Biochemist: The target is gluconokinase from Actinomycetes: MASPIVAMGVSGSGKSTVGAALAQRLRVPFADADDFHPPANIEKMTAGEPLNDDDRYPWLEAIGQWLAERCDSGGVMSCSALKRKYRDQLRRHCPNVEFLHLSGTPEVIAKRQSSRPGHFMPASLLASQFDTLEPLGDDERGLAIDVDQNIDAIIDTYVSQTATRTTEQEF

The starting binder is a nanobody, numbered sequentially rather than by an antibody scheme: QVQLQESGGGLVQPGGSLRLSCAASGSISRSNDMGWYRQAPGKQREPVAISTHIGVTRYAEPVKGRFTISRDNAQNKVYLQMNSLKPEDTAVYYCWLEDKATGETSWGQGTQVTVSS

Predicted structure:
């Protein structure tokens, strides 16, 4: 049985690129959380308006359902998931979901945006994301991996460390 | 594989306009992001505009209000309308595409834009 994985982090951390490559390595489905926004959210984002938690709730419910359908078969979801309460909402749908936090400093992330395409974000909005970010707690299933390395190294580290842990027996 | 070809660059006076085009060919999923980056001599490549697969557009602050990104999905093209051009806009402009199903990123070869009197 394979647990689904949420590739999380701020914009420009490589969630979609690393997430898709990880899904390919594990031979599981990949999805991008942006595909799950209701039309009202798309309208706000197109107008440049930030989403609030009332806007996020139905979006996170839709993502949670995607995870629940794959709770025993696995999958990778690219989703910022910056606050613990958002991760708790997803976890209510699939308690064994794991979070891969693609972690980097503001300086490293800004440099990545200049050299790699993706979900580019204005500097003020990126700073807001870092202010919002709540790192994974010790009680949360998952792993934080530094983005300042190539994609294959990030994936190898994740696969290596989760494979080692999953062989642990009760003692 | 995806191939990207830019066109429409050139020399223009300050205050002028140019329209860049990028044609994508090859095996392209329906779910893709496209956009434009630019690189001035001796500078890092920087984002200019993105059109995401869900229809959200974003612009770098220096070009906001002057540049407009658009797409023709039937012909697999993306465009950048550049108005009120300034000398600071002088750069090689690169088209890019990210396939959201595979995570693969493709870059074009670039087209030179020069804004000079």
């Amino acid at each position: 049985m394979a647990s689904p994985i949420v590739a999380m982090g701020v914009s420009g951390s490589g969630k979609s690129t690393v997430g898709a490559a990880l899904a390919q390595r594990l031979r599981v489905p990949f999805a991008d959380a942006d595909d799950f926004h209701p039309p009202a959210n798309i309208e706000k984002m197109t107008a440049g308006e930030p989403l609030n938690d009332d806007d996020r709730y139905p979006w996170l419910e839709a993502i949670g359902q995607w995870l629940a359908e794959r709770c025993d078969s696995g999958g990778v979801m690219s989703c910022s998931a910056l606050k613990r309460k958002y991760r708790d909402q997803l976890r209510r749908h699939c308690p064994n979901v794991e979070f891969l936090h693609l972690s980097g400093t503001p300086e490293v992330i800004a440099k990545r945006q200049s050299s790699r395409p993706g979900h580019f974000m204005p500097a003020s909005l990126l700073a807001s994301q870092f202010d919002t970010l709540e790192p994974l707690g010790d009680d949360e299933r998952g792993l934080a991996i530094d983005v300042d390395q190539n994609i294959d190294a990030i994936i190898d580290t994740y696969v290596s460390q989760t494979a080692t842990r999953t062989t642990e027996q009760e003692f | 594989q995806v191939q990207l070809q830019e066109s429409g660059g050139g020399l223009v006076q300050p205050g002028g306009s140019l329209r860049l085009s990028c044609a994508a060919s090859g095996s392209i999923s329906r779910s893709n992001d496209m956009g434009w980056y630019r690189q001035a001599p001796g500078k890092q490549r920087e984002p200019v505009a993105i059109s995401t697969h869900i229809g959200v557009t974003r612009y770098a602050e220096p070009v906001k209000g002057r540049f407009t990104i658009s797409r023709d999905n039937a012909q697999n093209k993306v465009y950048l309308q550049m108005n009120s051009l300034k000398p600071e806009d002088t750069a090689v402009y690169y088209c890019w595409l990210e396939d959201k199903a595979t995570g693969e990123t493709s870059w074009g070869q670039g087209t030179q834009v020069t804004v000079s009197s």

How does it sit?

Structural biologist: Every structure here is predicted, and each binding outcome is computed from it, not measured. The binder's framework and CDR3 gather around target Pro117, while Pro47, Ile50 and Arg58 cover target Phe120. CDR2 also reaches target Asp34, Asp35 and Met45, and CDR3's Lys100 pairs with target Asp32.

Biochemist: Take CDR1, with alanine in place of Ser31 and tyrosine in place of Asp33.

Structural biologist: Ser31 grazes target Asp35, and Asp33 has no steady partner. Predicted affinity is lower, with no reliable pose. Such sparse contacts don't explain why.

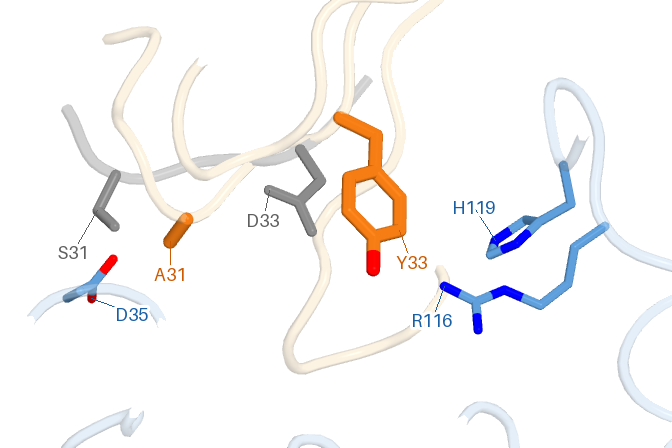
Ala31 and Tyr33 near target Asp35, Arg116 and His119, with old side chains gray, new ones orange and target residues blue. Here and below, any dashes link polar atoms that lie close in one sampled model; the text follows the consensus of the predictions, so the two can differ.

Biochemist: What about tyrosine in place of Ser31, alone?

Structural biologist: Replacing that lightly touching serine is predicted to improve binding, and this becomes the baseline. The ring packs against target Phe30 and Asp32, probably covering surface serine cannot reach. Binder Arg30 also gains a salt bridge to target Asp35, and Lys100 gains backbone hydrogen bonds to target Thr17.

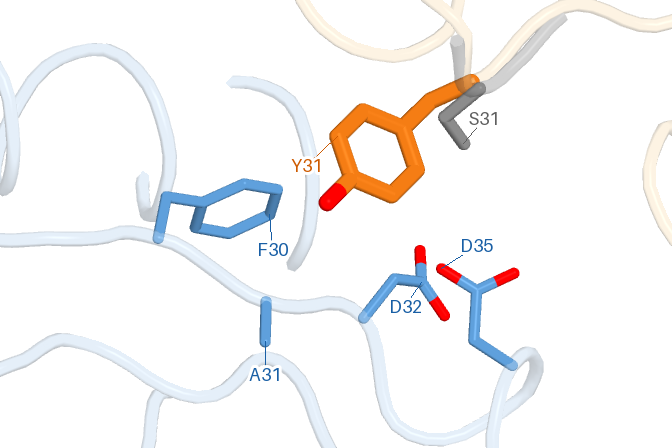
Tyrosine in place of Ser31, beside target Phe30, Asp32 and Asp35.

Biochemist: In CDR2, valine in place of Ile54 and threonine in place of Gly55?

Structural biologist: Ile54 rests on target Asp34 and Ile42, while Gly55 skims target Ile42 and Thr46. The predicted loss is large, and the placement uncertain. Valine may fall short, or threonine may crowd the loop.

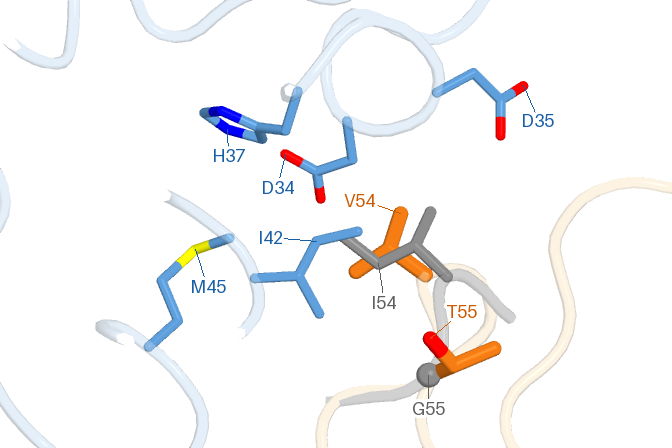
Val54 and Thr55 overlaid on the baseline pose, near target Asp34, Ile42 and Met45.

Biochemist: And tyrosine in place of Thr57?

Structural biologist: This CDR2 threonine hydrogen-bonds through its backbone to target Thr46. The modelled interaction gets much weaker, without a dependable pose. Perhaps the ring displaces that backbone.

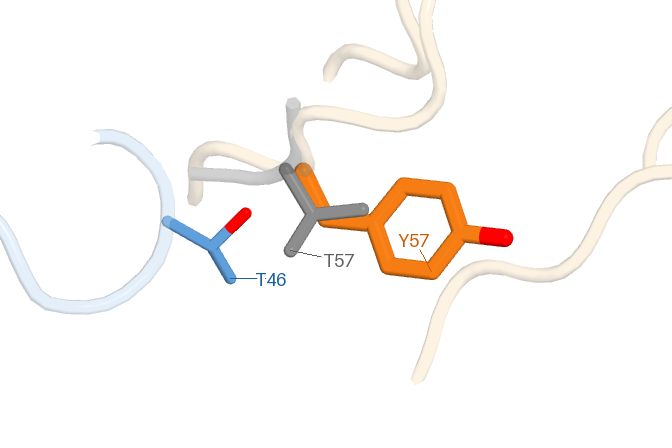
Tyrosine in place of Thr57, beside target Thr46.

Biochemist: Suppose we have arginine in place of Gly55 and histidine in place of Thr57.

Structural biologist: Both original residues lie against target Thr46. The pair is expected to reduce affinity sharply, and no clear arrangement emerges. Added bulk may distort CDR2, though either swap could be responsible.

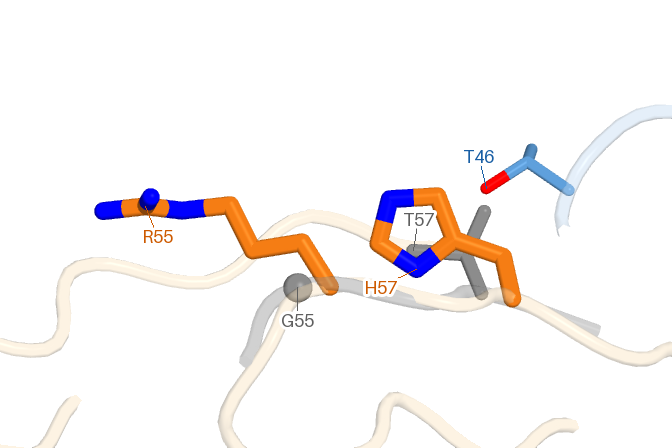
Arg55 and His57 near target Thr46.

Biochemist: How about alanine in place of both Arg30 and Ile54?

Structural biologist: Arg30 bridges to target Asp35, and Ile54 packs on target Asp34 and Ile42. Predicted affinity is far lower, with the pose unresolved. Alanine offers neither charge nor reach, so both losses may matter.

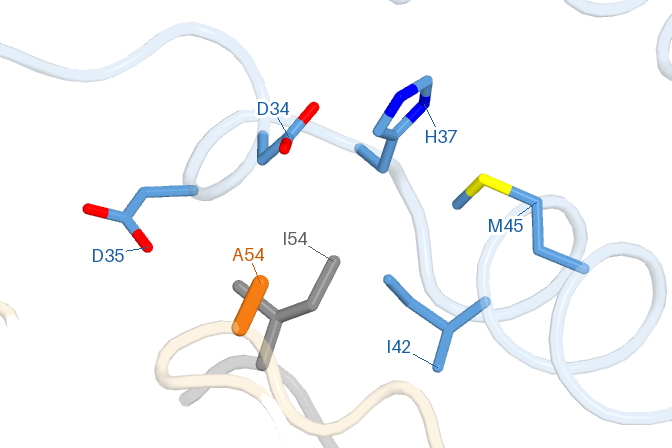
Alanine in place of Ile54, near target Asp34, Asp35 and Ile42.

Biochemist: Leucine in place of Tyr31, with lysine in place of Thr105?

Structural biologist: Tyr31 covers target Phe30 and Asp32, and CDR3's Thr105 touches target Pro117. This candidate is predicted to impair binding severely and lacks a trustworthy pose. Leucine may fit less well than a flat ring, or lysine may be repelled by nearby target Arg116.

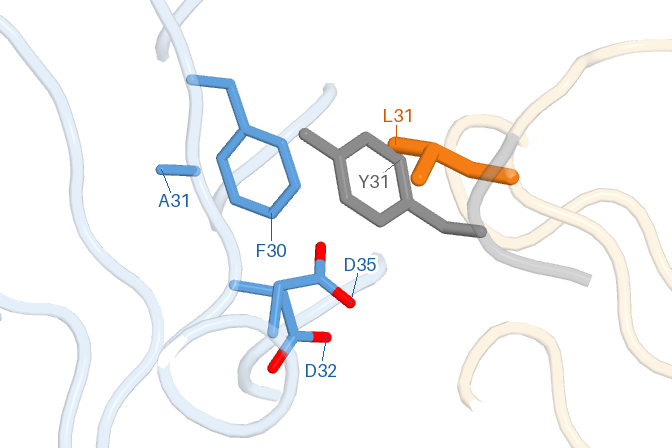
Leucine in place of Tyr31, beside target Phe30 and Asp32.

Biochemist: Consider tyrosine in place of Gly55 and isoleucine in place of Val56.

Structural biologist: Gly55 brushes target Ile42 and Thr46, and Val56 sits on target Met45. The modelled interaction weakens greatly, leaving the pose in doubt. Every Gly55 replacement so far accompanies a loss, suggesting a tight turn, but none comes alone.

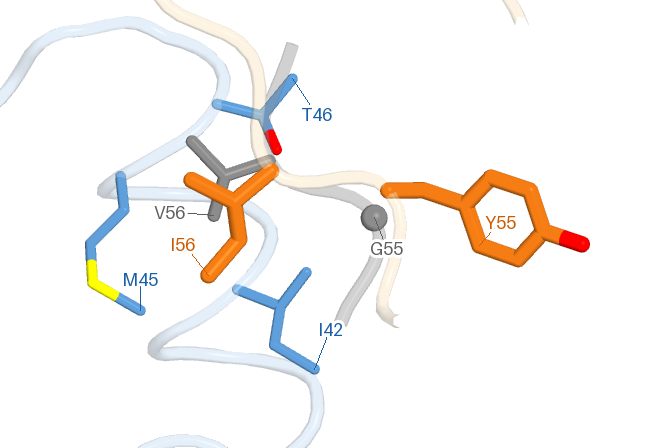
Tyr55 and Ile56 near target Ile42, Met45 and Thr46.

Biochemist: In CDR3, serine in place of Ala101 and methionine in place of Gly103?

Structural biologist: Ala101 just reaches target Ser16, Thr17 and Ala20, and Gly103 grazes target Thr17. There is a large predicted loss and no settled pose. Serine may suit the alanine's nonpolar surface poorly, or methionine may add bulk without a partner.

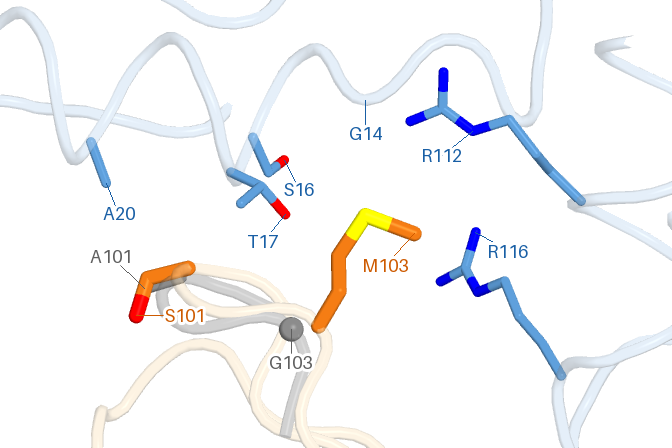
Ser101 and Met103 near target Ser16, Thr17, Ala20 and Arg116.

Biochemist: What does valine in place of Thr57 do?

Structural biologist: It keeps the shape of the residue bonded to target Thr46 but removes its hydroxyl. Predicted affinity is lower, though less drastically than with tyrosine, and the pose is unreliable. A backbone contact doesn't explain this; the hydroxyl might help shape the loop.

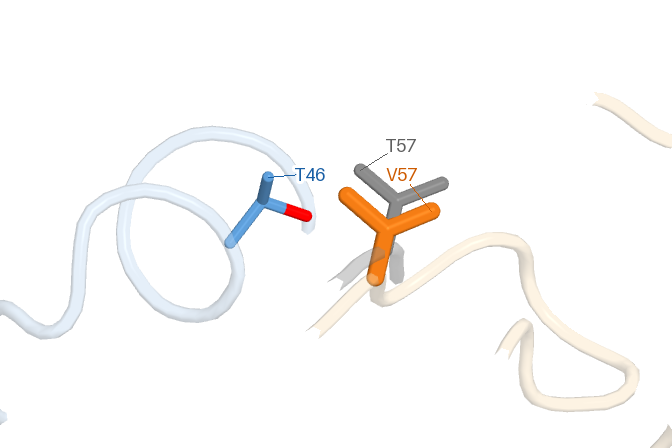
Valine in place of Thr57, beside target Thr46.

Biochemist: Valine in place of Ala101, with aspartate in place of Gly103?

Structural biologist: The original residues only skim the target around Thr17. This pair is expected to enhance affinity greatly and becomes the baseline. Val101 packs on target Ala20, Asp103 forms a salt bridge with target Arg116, and binder Glu98 now packs against that arginine. Unlike serine and methionine, these seem to match their neighbors, nonpolar to nonpolar and acid to base, though their shares can't be separated.

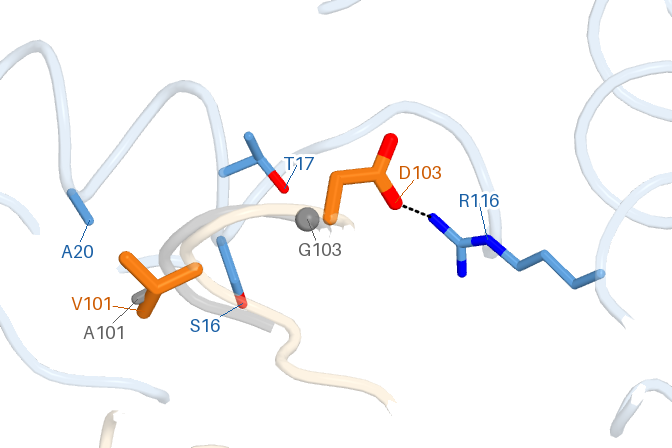
Val101 and Asp103 with target Thr17, Ala20 and Arg116.

Biochemist: And leucine in place of Lys100?

Structural biologist: The lysine's backbone hydrogen-bonds to target Thr17, and its side chain pairs with target Asp34. The swap is predicted to impair binding. Leucine keeps some of the backbone bonding but loses the salt bridge, and Tyr31 replaces binder His53 in hydrogen-bonding to target Asp35. This acidic patch probably needs the positive charge.

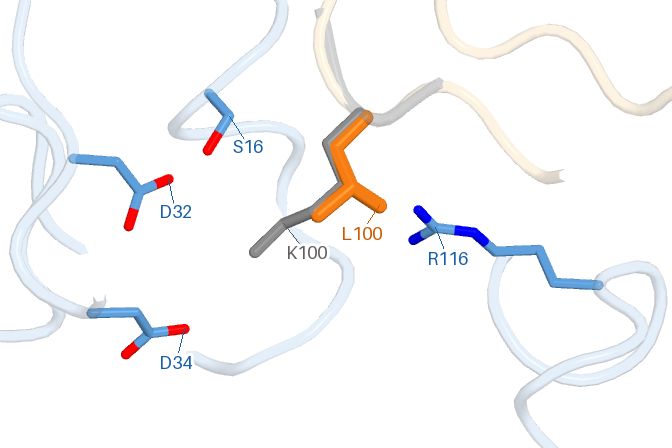
Leucine in place of Lys100, near target Ser16, Asp32 and Asp34.

Biochemist: Take asparagine in place of Arg58 and aspartate in place of Thr105.

Structural biologist: Arg58 now hydrogen-bonds to the backbone of target Met45, while Thr105 rests on target Pro117. Predicted affinity falls steeply, with no credible pose. Asparagine may be too short, or a charge may be unwelcome against the proline.

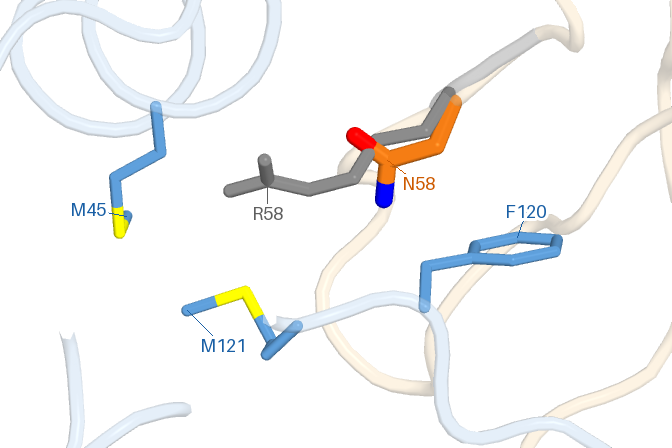
Asparagine in place of Arg58, overlaid on the baseline pose near target Met45, Phe120 and Met121.

Biochemist: What about glutamate in place of Asp33 and aspartate in place of Glu98?

Structural biologist: Asp33 has no stable contact, whereas Glu98 packs and pairs with target Arg116. The modelled interaction gets stronger, making this the baseline. Glu33 brushes target Gly118, Asp98 keeps the salt bridge and packs on target Pro117, and Lys100 settles against target Ser16. The shorter acid may seat CDR3 more snugly, but neither swap is isolated.

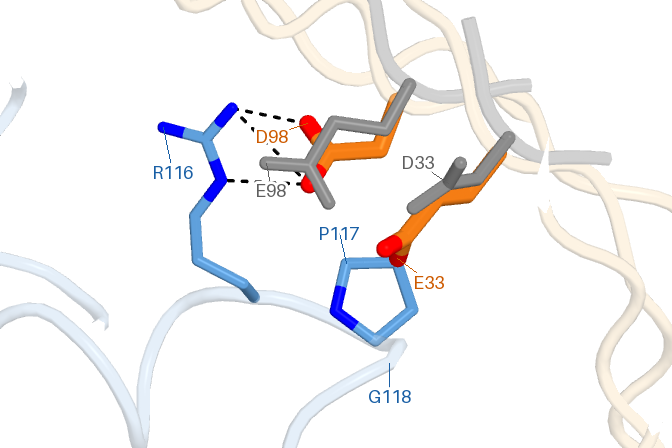
Glu33 and Asp98 with target Arg116, Pro117 and Gly118.

Biochemist: Isoleucine in place of Thr105?

Structural biologist: The threonine lies on target Pro117. Predicted affinity is essentially unchanged, so the baseline stays. Isoleucine touches target Arg116 as well, but Asp98 loses its packing on target Pro117, and Asp103 on target Thr17. These shifts may cancel.

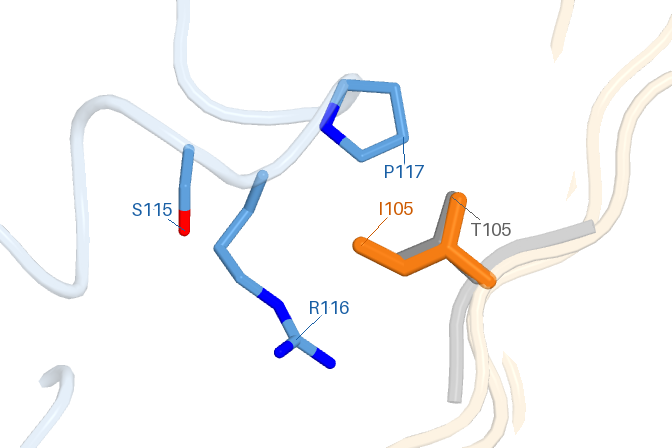
Isoleucine in place of Thr105, beside target Arg116 and Pro117.

Biochemist: Glutamine in place of Glu104?

Structural biologist: This CDR3 glutamate only grazes target Arg116. Predicted binding stays about level, and the swap isn't kept. Glutamine has no steady contact, and Lys100 slips off target Ser16. The charge at 104 seems to contribute little.

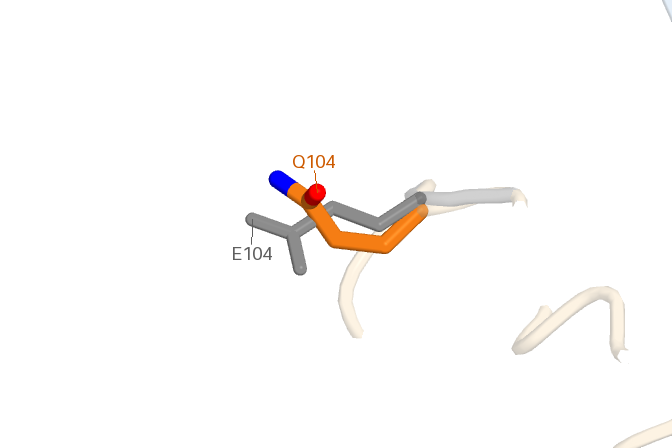
Glutamine in place of Glu104, with no target residue close enough to draw.

Biochemist: And glutamate in place of Asp98, with tyrosine in place of Asp99?

Structural biologist: Asp98 engages target Arg116 and Pro117, while Asp99 lightly touches the arginine. The predicted loss is large, with no convincing pose. Earlier baselines accommodate Glu98, so suspicion falls on the tyrosine, without proof.

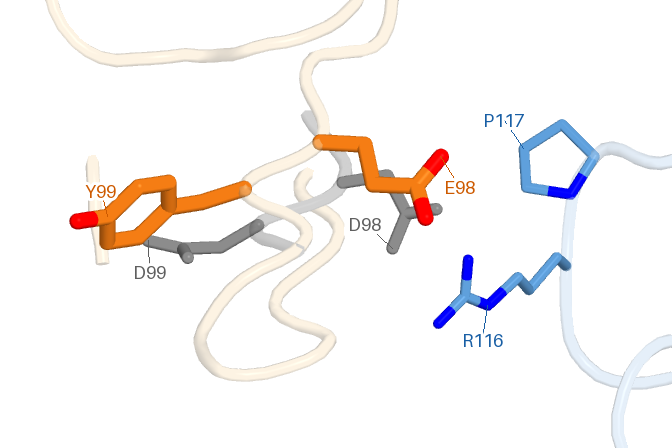
Glu98 and Tyr99 near target Arg116 and Pro117.

Biochemist: Which candidate is best overall?

Structural biologist: The one carrying Tyr31, Glu33, Asp98, Val101 and Asp103. Its interface is confidently modelled, and its predicted affinity is far higher than at the start: QVQLQESGGGLVQPGGSLRLSCAASGSISRYNEMGWYRQAPGKQREPVAISTHIGVTRYAEPVKGRFTISRDNAQNKVYLQMNSLKPEDTAVYYCWLDDKVTDETSWGQGTQVTVSS

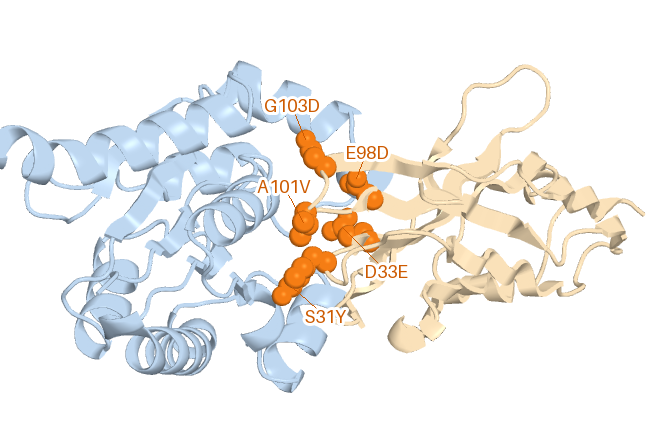
The final complex, with the target pale blue, the binder pale orange and changed side chains as orange spheres.

Biochemist: So what does this target want?

Structural biologist: The predictions favor matched charges: binder Asp98 and Asp103 for target Arg116, and binder Lys100 and Arg30 for target Asp32, Asp34 and Asp35. They favor tyrosine at binder position 31 against target Phe30, and a compact nonpolar residue at 101 against target Ala20. Binder Tyr37, Pro47, Ile50, Trp96 and Trp107 supply largely nonpolar cover for target Pro117 and Phe120, while Ile54 and Val56 meet target Ile42 and Met45.

They argue against losing the charge at binder position 100 or replacing Thr57. On evidence from paired swaps only, they also discourage shortening Ile54 or Arg58, enlarging Gly55, and putting a charge at 105 or a bulky ring at 99.